Tuning a minibinder against a DinB-like protein

The target is a DinB-like domain-containing protein from Chloroflexota.

Target sequence: MDTKTFIIATNGRLKWWLHHTLEDLRHEQLDYRTPLIDDRPIADVAMHATVILLGNALVAAGKHWSLEEYPLDGWPPKIAKPDSAAALVATLDELLAQVDEVVSRFSDDDLDKEITFSWGQQQAGDALSTGLVHALTHAGGIAGIRALGGFPVPSGY

Starting binder: MPYTEEELKEIAEKYIELYKKEMGNNKSPMKVRMFVGAFASKVKDNPSKEDILKSAEEFLKFLKQ

Predicted structure:
Amino acid sequence: MDTKTFIIATNGRLKWWLHHTLEDLRHEQLDYRTPLIDDRPIADVAMHATVILLGNALVAAGKHWSLEEYPLDGWPPKIAKPDSAAALVATLDELLAQVDEVVSRFSDDDLDKEITFSWGQQQAGDALSTGLVHALTHAGGIAGIRALGGFPVPSGY
Amino acid sequence: MPYTEEELKEIAEKYIELYKKEMGNNKSPMKVRMFVGAFASKVKDNPSKEDILKSAEEFLKFLKQ
């Protein structure tokens, strides 16, 4: 398996984990939060994980990451906040599809390029890996938040 | 699952109280995630409340090291 194919496959595993952690979530639970793990609502944690990954993918591809459109903190201002788990999943899937689109255009040489971020330089492949690990960490965090709230993931974690 | 949502939430509150008692205000992301992950894993096995809280006490001895 080449590196690009591995990254796309890993993004597919992230998509599956996000769907899994959001399984059977009720409308009112989208806003549940616990300060022990993360002080954001469940919906906001899921969106943050996806937005940061998309931003890293854009910069890794030499594209502009607009922090006004896709902020590091808070909800993206041009995306209406979903009012159901199904709507949230659909919104996240649209963003994850953009990640796949961006990555699908990479060559092997593109992954080795040094990319300049506002905080320093990083290889494109390392930026993508960082975004994926960060997002998977938040998916695990959602499962923990649900368990503490009394509504653990039905299929188990 | 032998617990209703409210019952499990009450157990979770006691679980969190044990963390605060033993760890104070330590919010190390790794230790917090391990402790909460253990809760999430344990509850799927349909344990008694006593077993959950006993497991929490033993795990906290490990985390304090």

All structures and binding effects here are computed predictions, not measurements.

What does F39M do to the starting design, our first parent? F39, in the binder's second helix, rests against target A147 and L148.

Result: Predicted affinity is lower, and the binder cannot be placed with confidence. Flexible methionine may cover this nonpolar patch less well than a rigid ring.

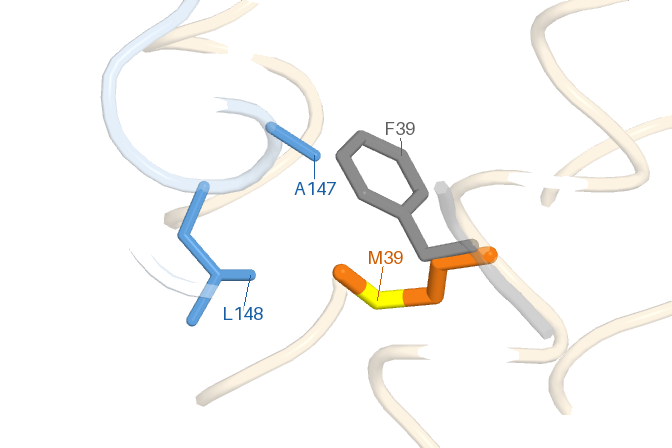
F39M overlaid on the parent's pose near target A147 and L148, with the old side chain gray, the new one orange and target residues blue. Here and below, any dashes link polar atoms that lie close in one sampled model; the description keeps to bonds found in a majority of the models.

How do L8Q and K9Y fare together? In the binder's first helix, L8 touches target G150 and P152, and K9 touches target G149.

Result: The candidate underperforms in silico, with no reliable pose. Polar glutamine may suit the glycine and proline surface poorly, though the tyrosine could also be responsible.

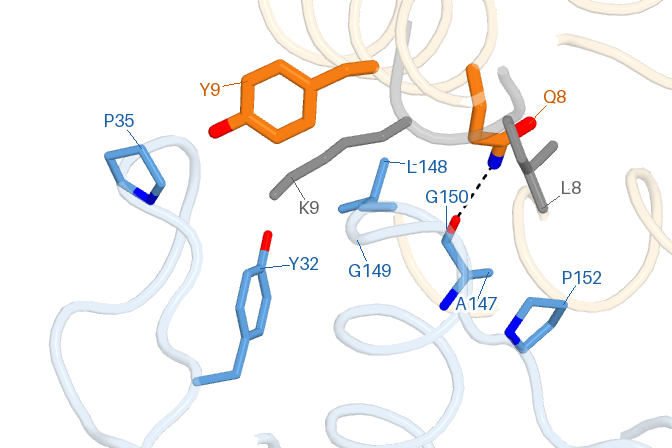
L8Q and K9Y near target G149, G150 and P152.

What about R33Y with V43A? Both lie in the binder's second helix, where R33 meets target T137 and V43 meets target P152.

Result: Predicted binding is reduced, and the placement is uncertain. Losing arginine's charge and reach, or valine's nonpolar bulk, could each account for it.

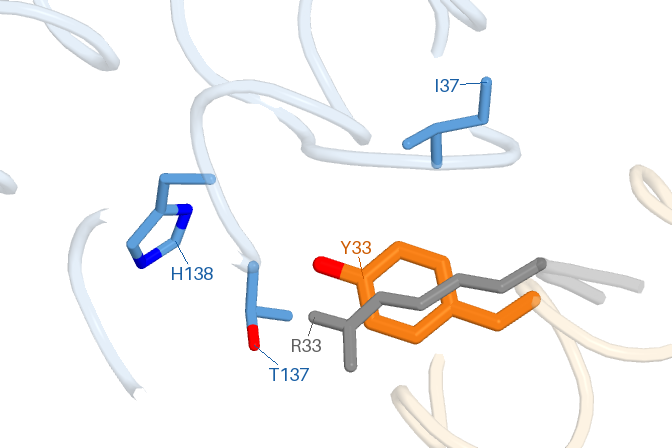
R33Y near target I37, T137 and H138.

What follows from I16S? This isoleucine in the binder's first helix lies against target L36 and L148.

Result: Predicted affinity falls, and no dependable pose emerges. Small, polar serine probably cannot fill the space beside two leucines, suggesting that this position needs a hydrophobic side chain.

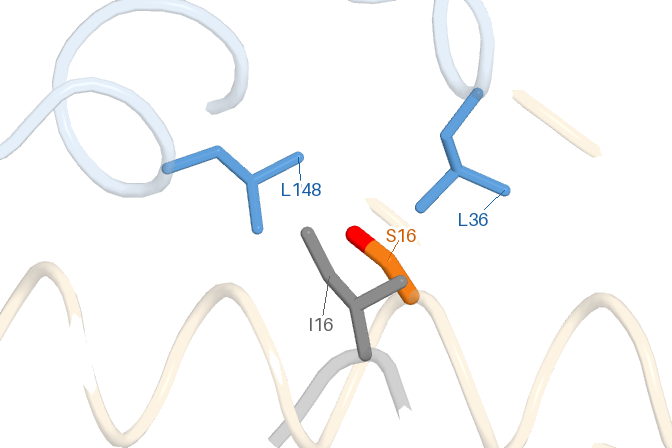
I16S near target L36 and L148.

What do E5L, L8I, A12K and A40V do? Binder E5 forms a salt bridge with target R26 and touches G150 and F151. Binder L8 meets target G150 and P152, binder A12 meets target L148, and binder A40 grazes target A147.

Result: The candidate underperforms in silico, and its position is unresolved. Leucine cannot form a salt bridge and lysine may crowd the target's leucine, but no single mutation can be blamed.

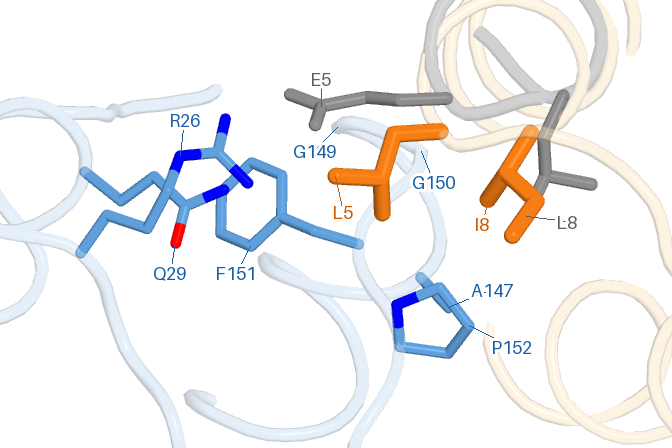
E5L and L8I overlaid on the parent's pose near target R26, G150 and P152.

How about E5H, K9R, K27F and F39Y? Binder E5 pairs with target R26, and binder K9 touches target G149. K27, in a binder loop, brushes target P35, while binder F39 covers target A147 and L148.

Result: Predicted binding is reduced, without a trustworthy pose. Removing the acid or bringing a hydroxyl to a nonpolar patch might contribute.

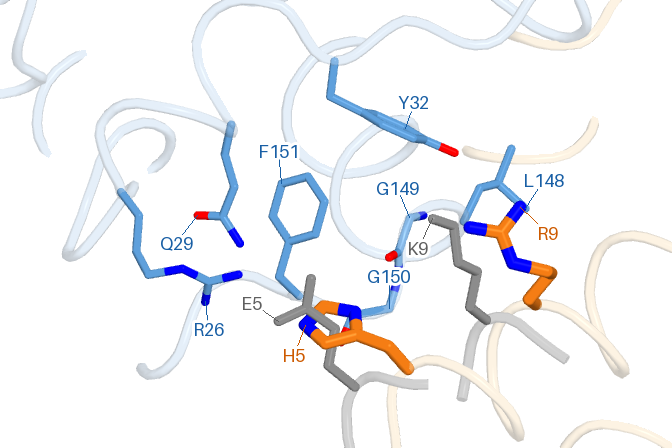
E5H and K9R overlaid on the parent's pose near target R26, G149 and G150.

What happens with E5M, K9R, A12K and K44P? Binder E5, K9 and A12 contact target R26, G149 and L148, respectively. K44, in the binder's second helix, just reaches target G156 and Y157.

Result: Predicted affinity is lower, and the arrangement of the complex is unclear. Proline lacks the backbone NH that helices rely on, one possible cost among several.

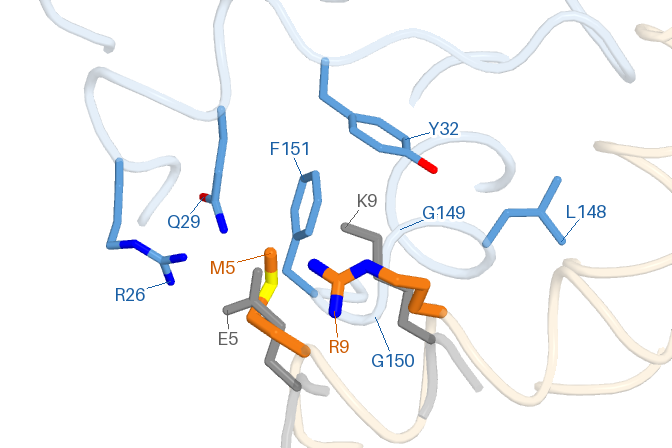
E5M and K9R overlaid on the parent's pose near target R26, G149 and G150.

Where do E5L, L8K, K27R and A40K lead? Binder E5 pairs with target R26, and binder L8 sits on target G150 and P152. Binder K27 and A40 only skim target P35 and A147, respectively.

Result: This candidate underperforms in silico and has no convincing placement. The new lysines may bring charge to surfaces that offer it no partner.

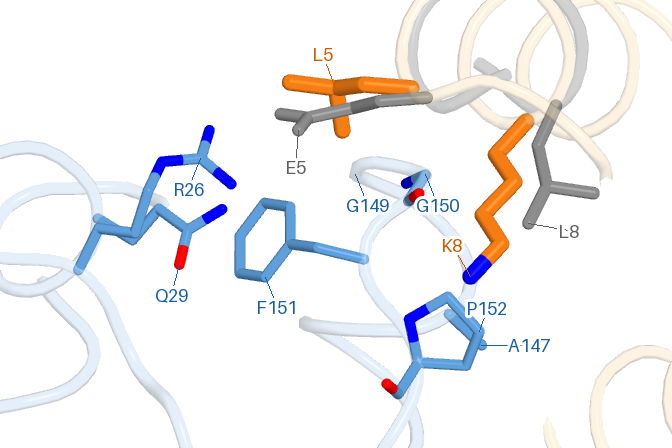
E5L and L8K overlaid on the parent's pose near target R26, G150 and P152.

What do K20W and V36I do? K20, in the binder's first helix, has no consistent target contact. V36, in the second, nestles among target L36, I37, G144 and L148.

Result: Predicted binding is improved, and this candidate becomes the parent. Binder W20 now reaches target L36, while binder I36 keeps valine's partners. Both add hydrophobic bulk, which plausibly covers this greasy patch more fully, though their shares cannot be separated.

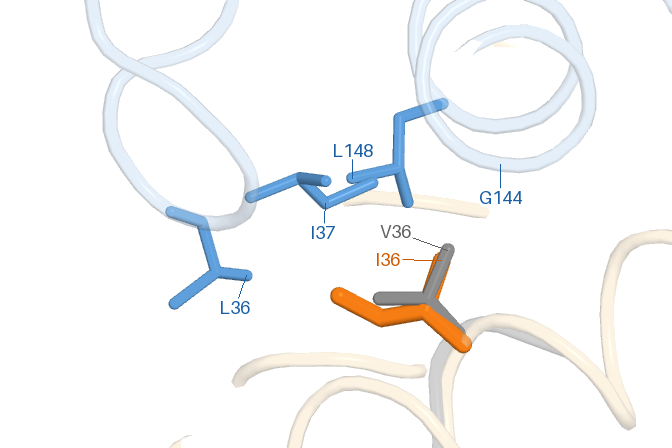
V36I near target L36, I37, G144 and L148.

What is the effect of K44N? In the current parent, binder K44 only grazes target S155.

Result: Predicted affinity is much higher, so N44 is carried forward. It settles against target G156, and the pose shifts. Binder M1, E13 and I16 gain contacts with target P152, L36 and I37, respectively. Binder V43 leaves target P152, and binder E5 loses its salt bridge to target R26, so that bridge appears dispensable. A shorter, neutral side chain may let the helix sit better against the target's terminal loop.

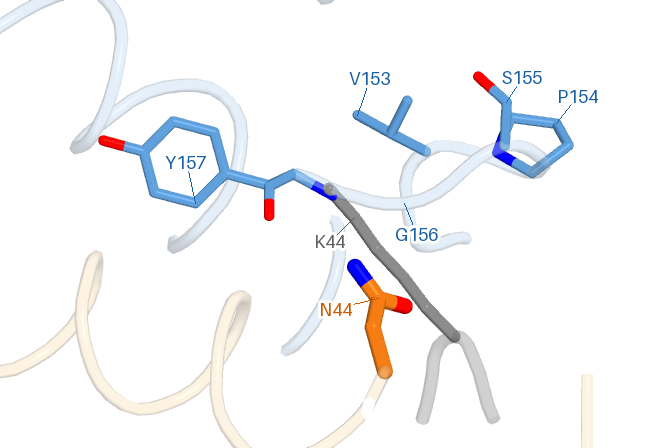
K44N beside the target loop from V153 to Y157.

How do L8H, E13D, M30F and N44A fare? Binder L8 touches target G150 and P152, and binder E13 touches target L36. On the binder's second helix, M30 meets target H134 and T137, and N44 meets target G156.

Result: Predicted binding is sharply reduced, with no credible pose. The mutations disturb widely separated parts of the interface, so the cause stays open.

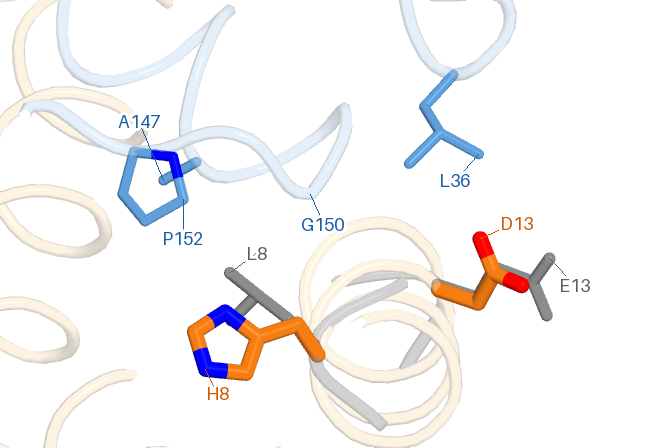
L8H and E13D overlaid on the parent's pose near target L36, G150 and P152.

What about R33L with N44D? Binder R33 now forms a salt bridge with target D39, touches T137 and hydrogen-bonds to H138, though it also lies near the target's positively charged R40. Binder N44 rests on target G156.

Result: The candidate underperforms in silico by a wide margin and cannot be placed reliably. Leucine cannot make arginine's polar bonds, and aspartate brings charge to the target's loop. Either could matter.

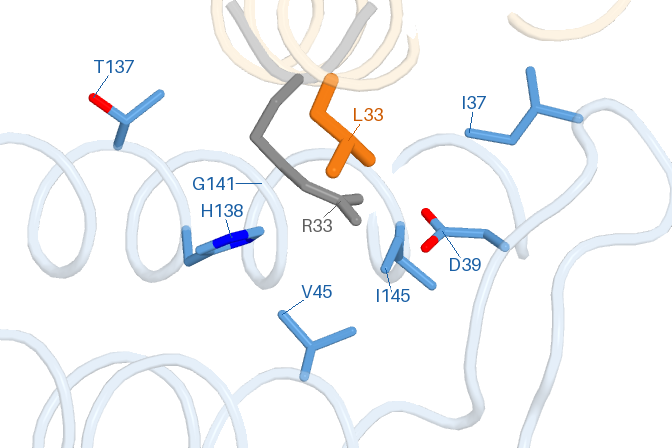
R33L overlaid on the parent's pose near target D39, T137 and H138.

What comes of L8I and E10K? Binder L8 lies on target G150 and P152, while E10, in the same helix, has no lasting target contact.

Result: Predicted binding is essentially unchanged, and the parent stays. Binder I8 keeps the same partners, and K10 makes no stable contact. Elsewhere, binder R33 trades target T137 for V45, and binder A40 loses target Y157. Position 8 seems to accept either aliphatic shape.

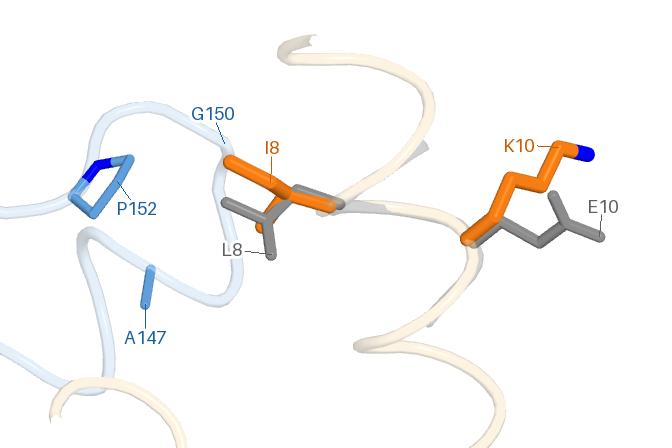
L8I and E10K, with target A147, G150 and P152.

How does the binder respond to L8F, K9L, V32A and R33E? Its L8 contacts target G150 and P152, its K9 target G149, and its V32 target I37. Its R33 bonds with target D39 and H138.

Result: Predicted affinity is far lower. Binder F8 moves to target A147, binder L9 scarcely reaches target L148, and binder A32 still touches target I37. Binder E33 keeps a hydrogen bond to target H138 and pairs with R40, but sits near the like-charged D39. That repulsion and the displaced contacts of the first helix may outweigh the new salt bridge.

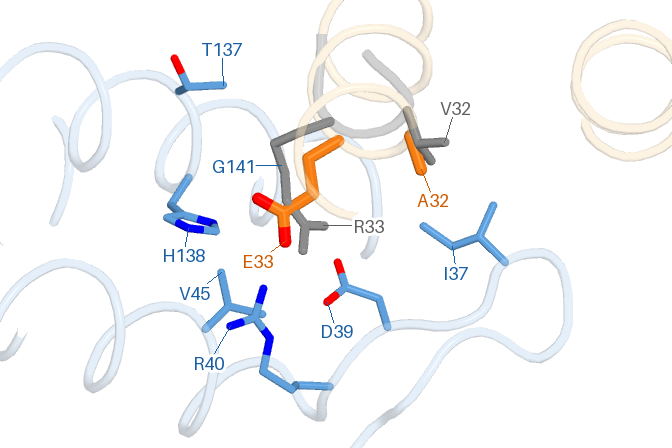
R33E and V32A near target I37, D39, R40 and H138.

What do E13D and R33M change? Binder E13 leans on target L36, and binder R33 makes polar bonds to target D39 and H138.

Result: Predicted binding drops steeply. The shorter binder D13 hardly reaches target L36. Binder M33 touches target D39 and G141 but makes neither polar bond, suggesting that a long side chain alone may not suffice here.

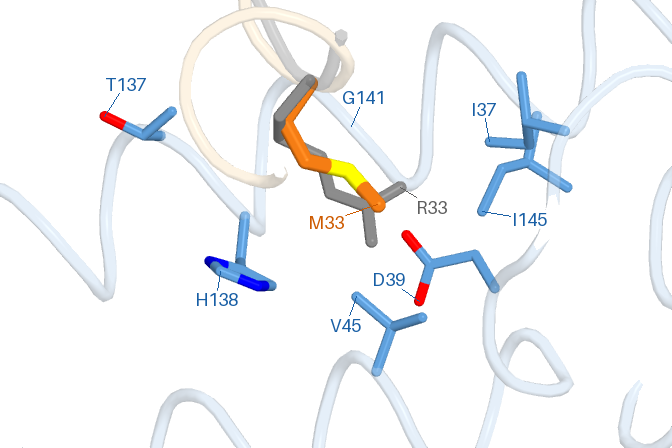
R33M near target D39, H138 and G141.

What happens with R33Q and N44K? Binder R33 engages target D39, T137 and H138, and binder N44 touches target G156.

Result: The candidate underperforms in silico. Binder Q33 hydrogen-bonds to target D39 and touches H138 and G141, perhaps partly replacing arginine. Binder K44 contacts target G156 and Y157, while binder I16 loses target I37. Restoring lysine reverses an earlier predicted gain, so glutamine need not be the cause.

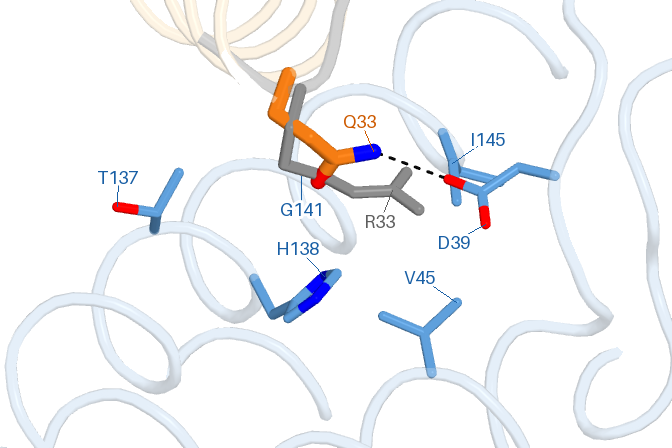
R33Q near target D39, H138 and G141.

How do L8I, E13M, G37F and P47T fare? Binder L8 touches target G150 and P152, and binder E13 touches target L36. G37, in the binder's second helix, barely meets target G140, G144 and Y157. P47, in a binder loop, has no regular target contact.

Result: The candidate outperforms its parent in silico, and all four mutations are kept. Binder F37 packs against target G140, A143 and Y157, plausibly filling space that glycine left empty. Binder I8 keeps its partners, M13 only brushes target L36, and T47 makes no steady contact. Binder W20 and N44 gain hydrogen bonds to the backbone of target L36 and V153, respectively, while binder R33 loses its salt bridge to target D39. The new ring is an appealing explanation, but it is not tested alone.

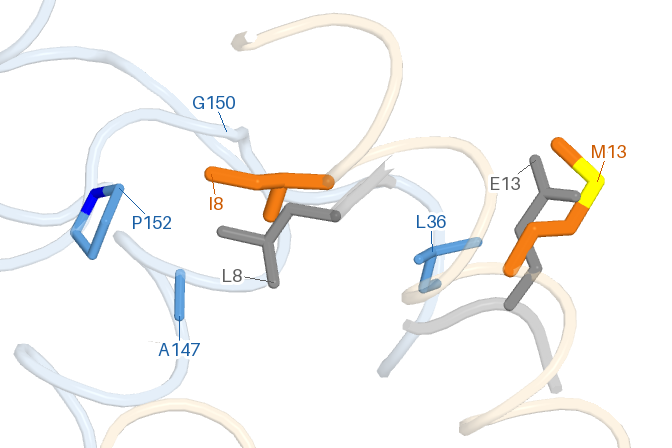
L8I and E13M near target L36, G150 and P152.

This candidate is the best overall, with a confidently modelled interface and much higher predicted affinity than the start. It carries L8I, E13M, K20W, V36I, G37F, K44N and P47T.

Final binder: MPYTEEEIKEIAMKYIELYWKEMGNNKSPMKVRMFIFAFASKVNDNTSKEDILKSAEEFLKFLKQ

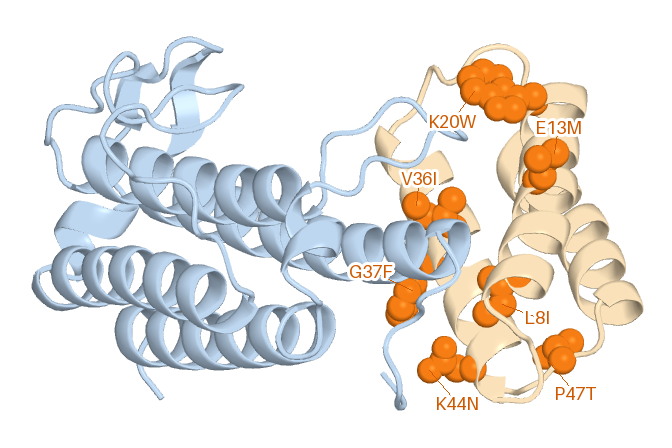
The final complex, with the target pale blue, the binder pale orange and side chains that differ from the start as orange spheres.

What does this target want from a binder? The predictions favor hydrophobic cover for target L36, I37 and the helix around G144, A147 and L148, supplied by binder A12, I16, W20, V32, I36 and F39. They also favor leucine or isoleucine at binder position 8, against target G150 and P152. An aromatic ring at binder position 37 appears to suit the surface by target G140, where glycine leaves room for close approach.

The favored polar residues are binder R33, beside target T137 and H138, and the short, neutral N44, beside the backbone of the target's terminal loop. Neither of the parents' salt bridges survives in the best design, so packing and hydrogen bonds seem to matter more.

The predictions disfavor serine at binder position 16, methionine at 39 and lysine at 44. Replacing binder R33, adding lysine at 12, or putting a polar residue at 8 also looks risky, although each is tried only alongside other mutations.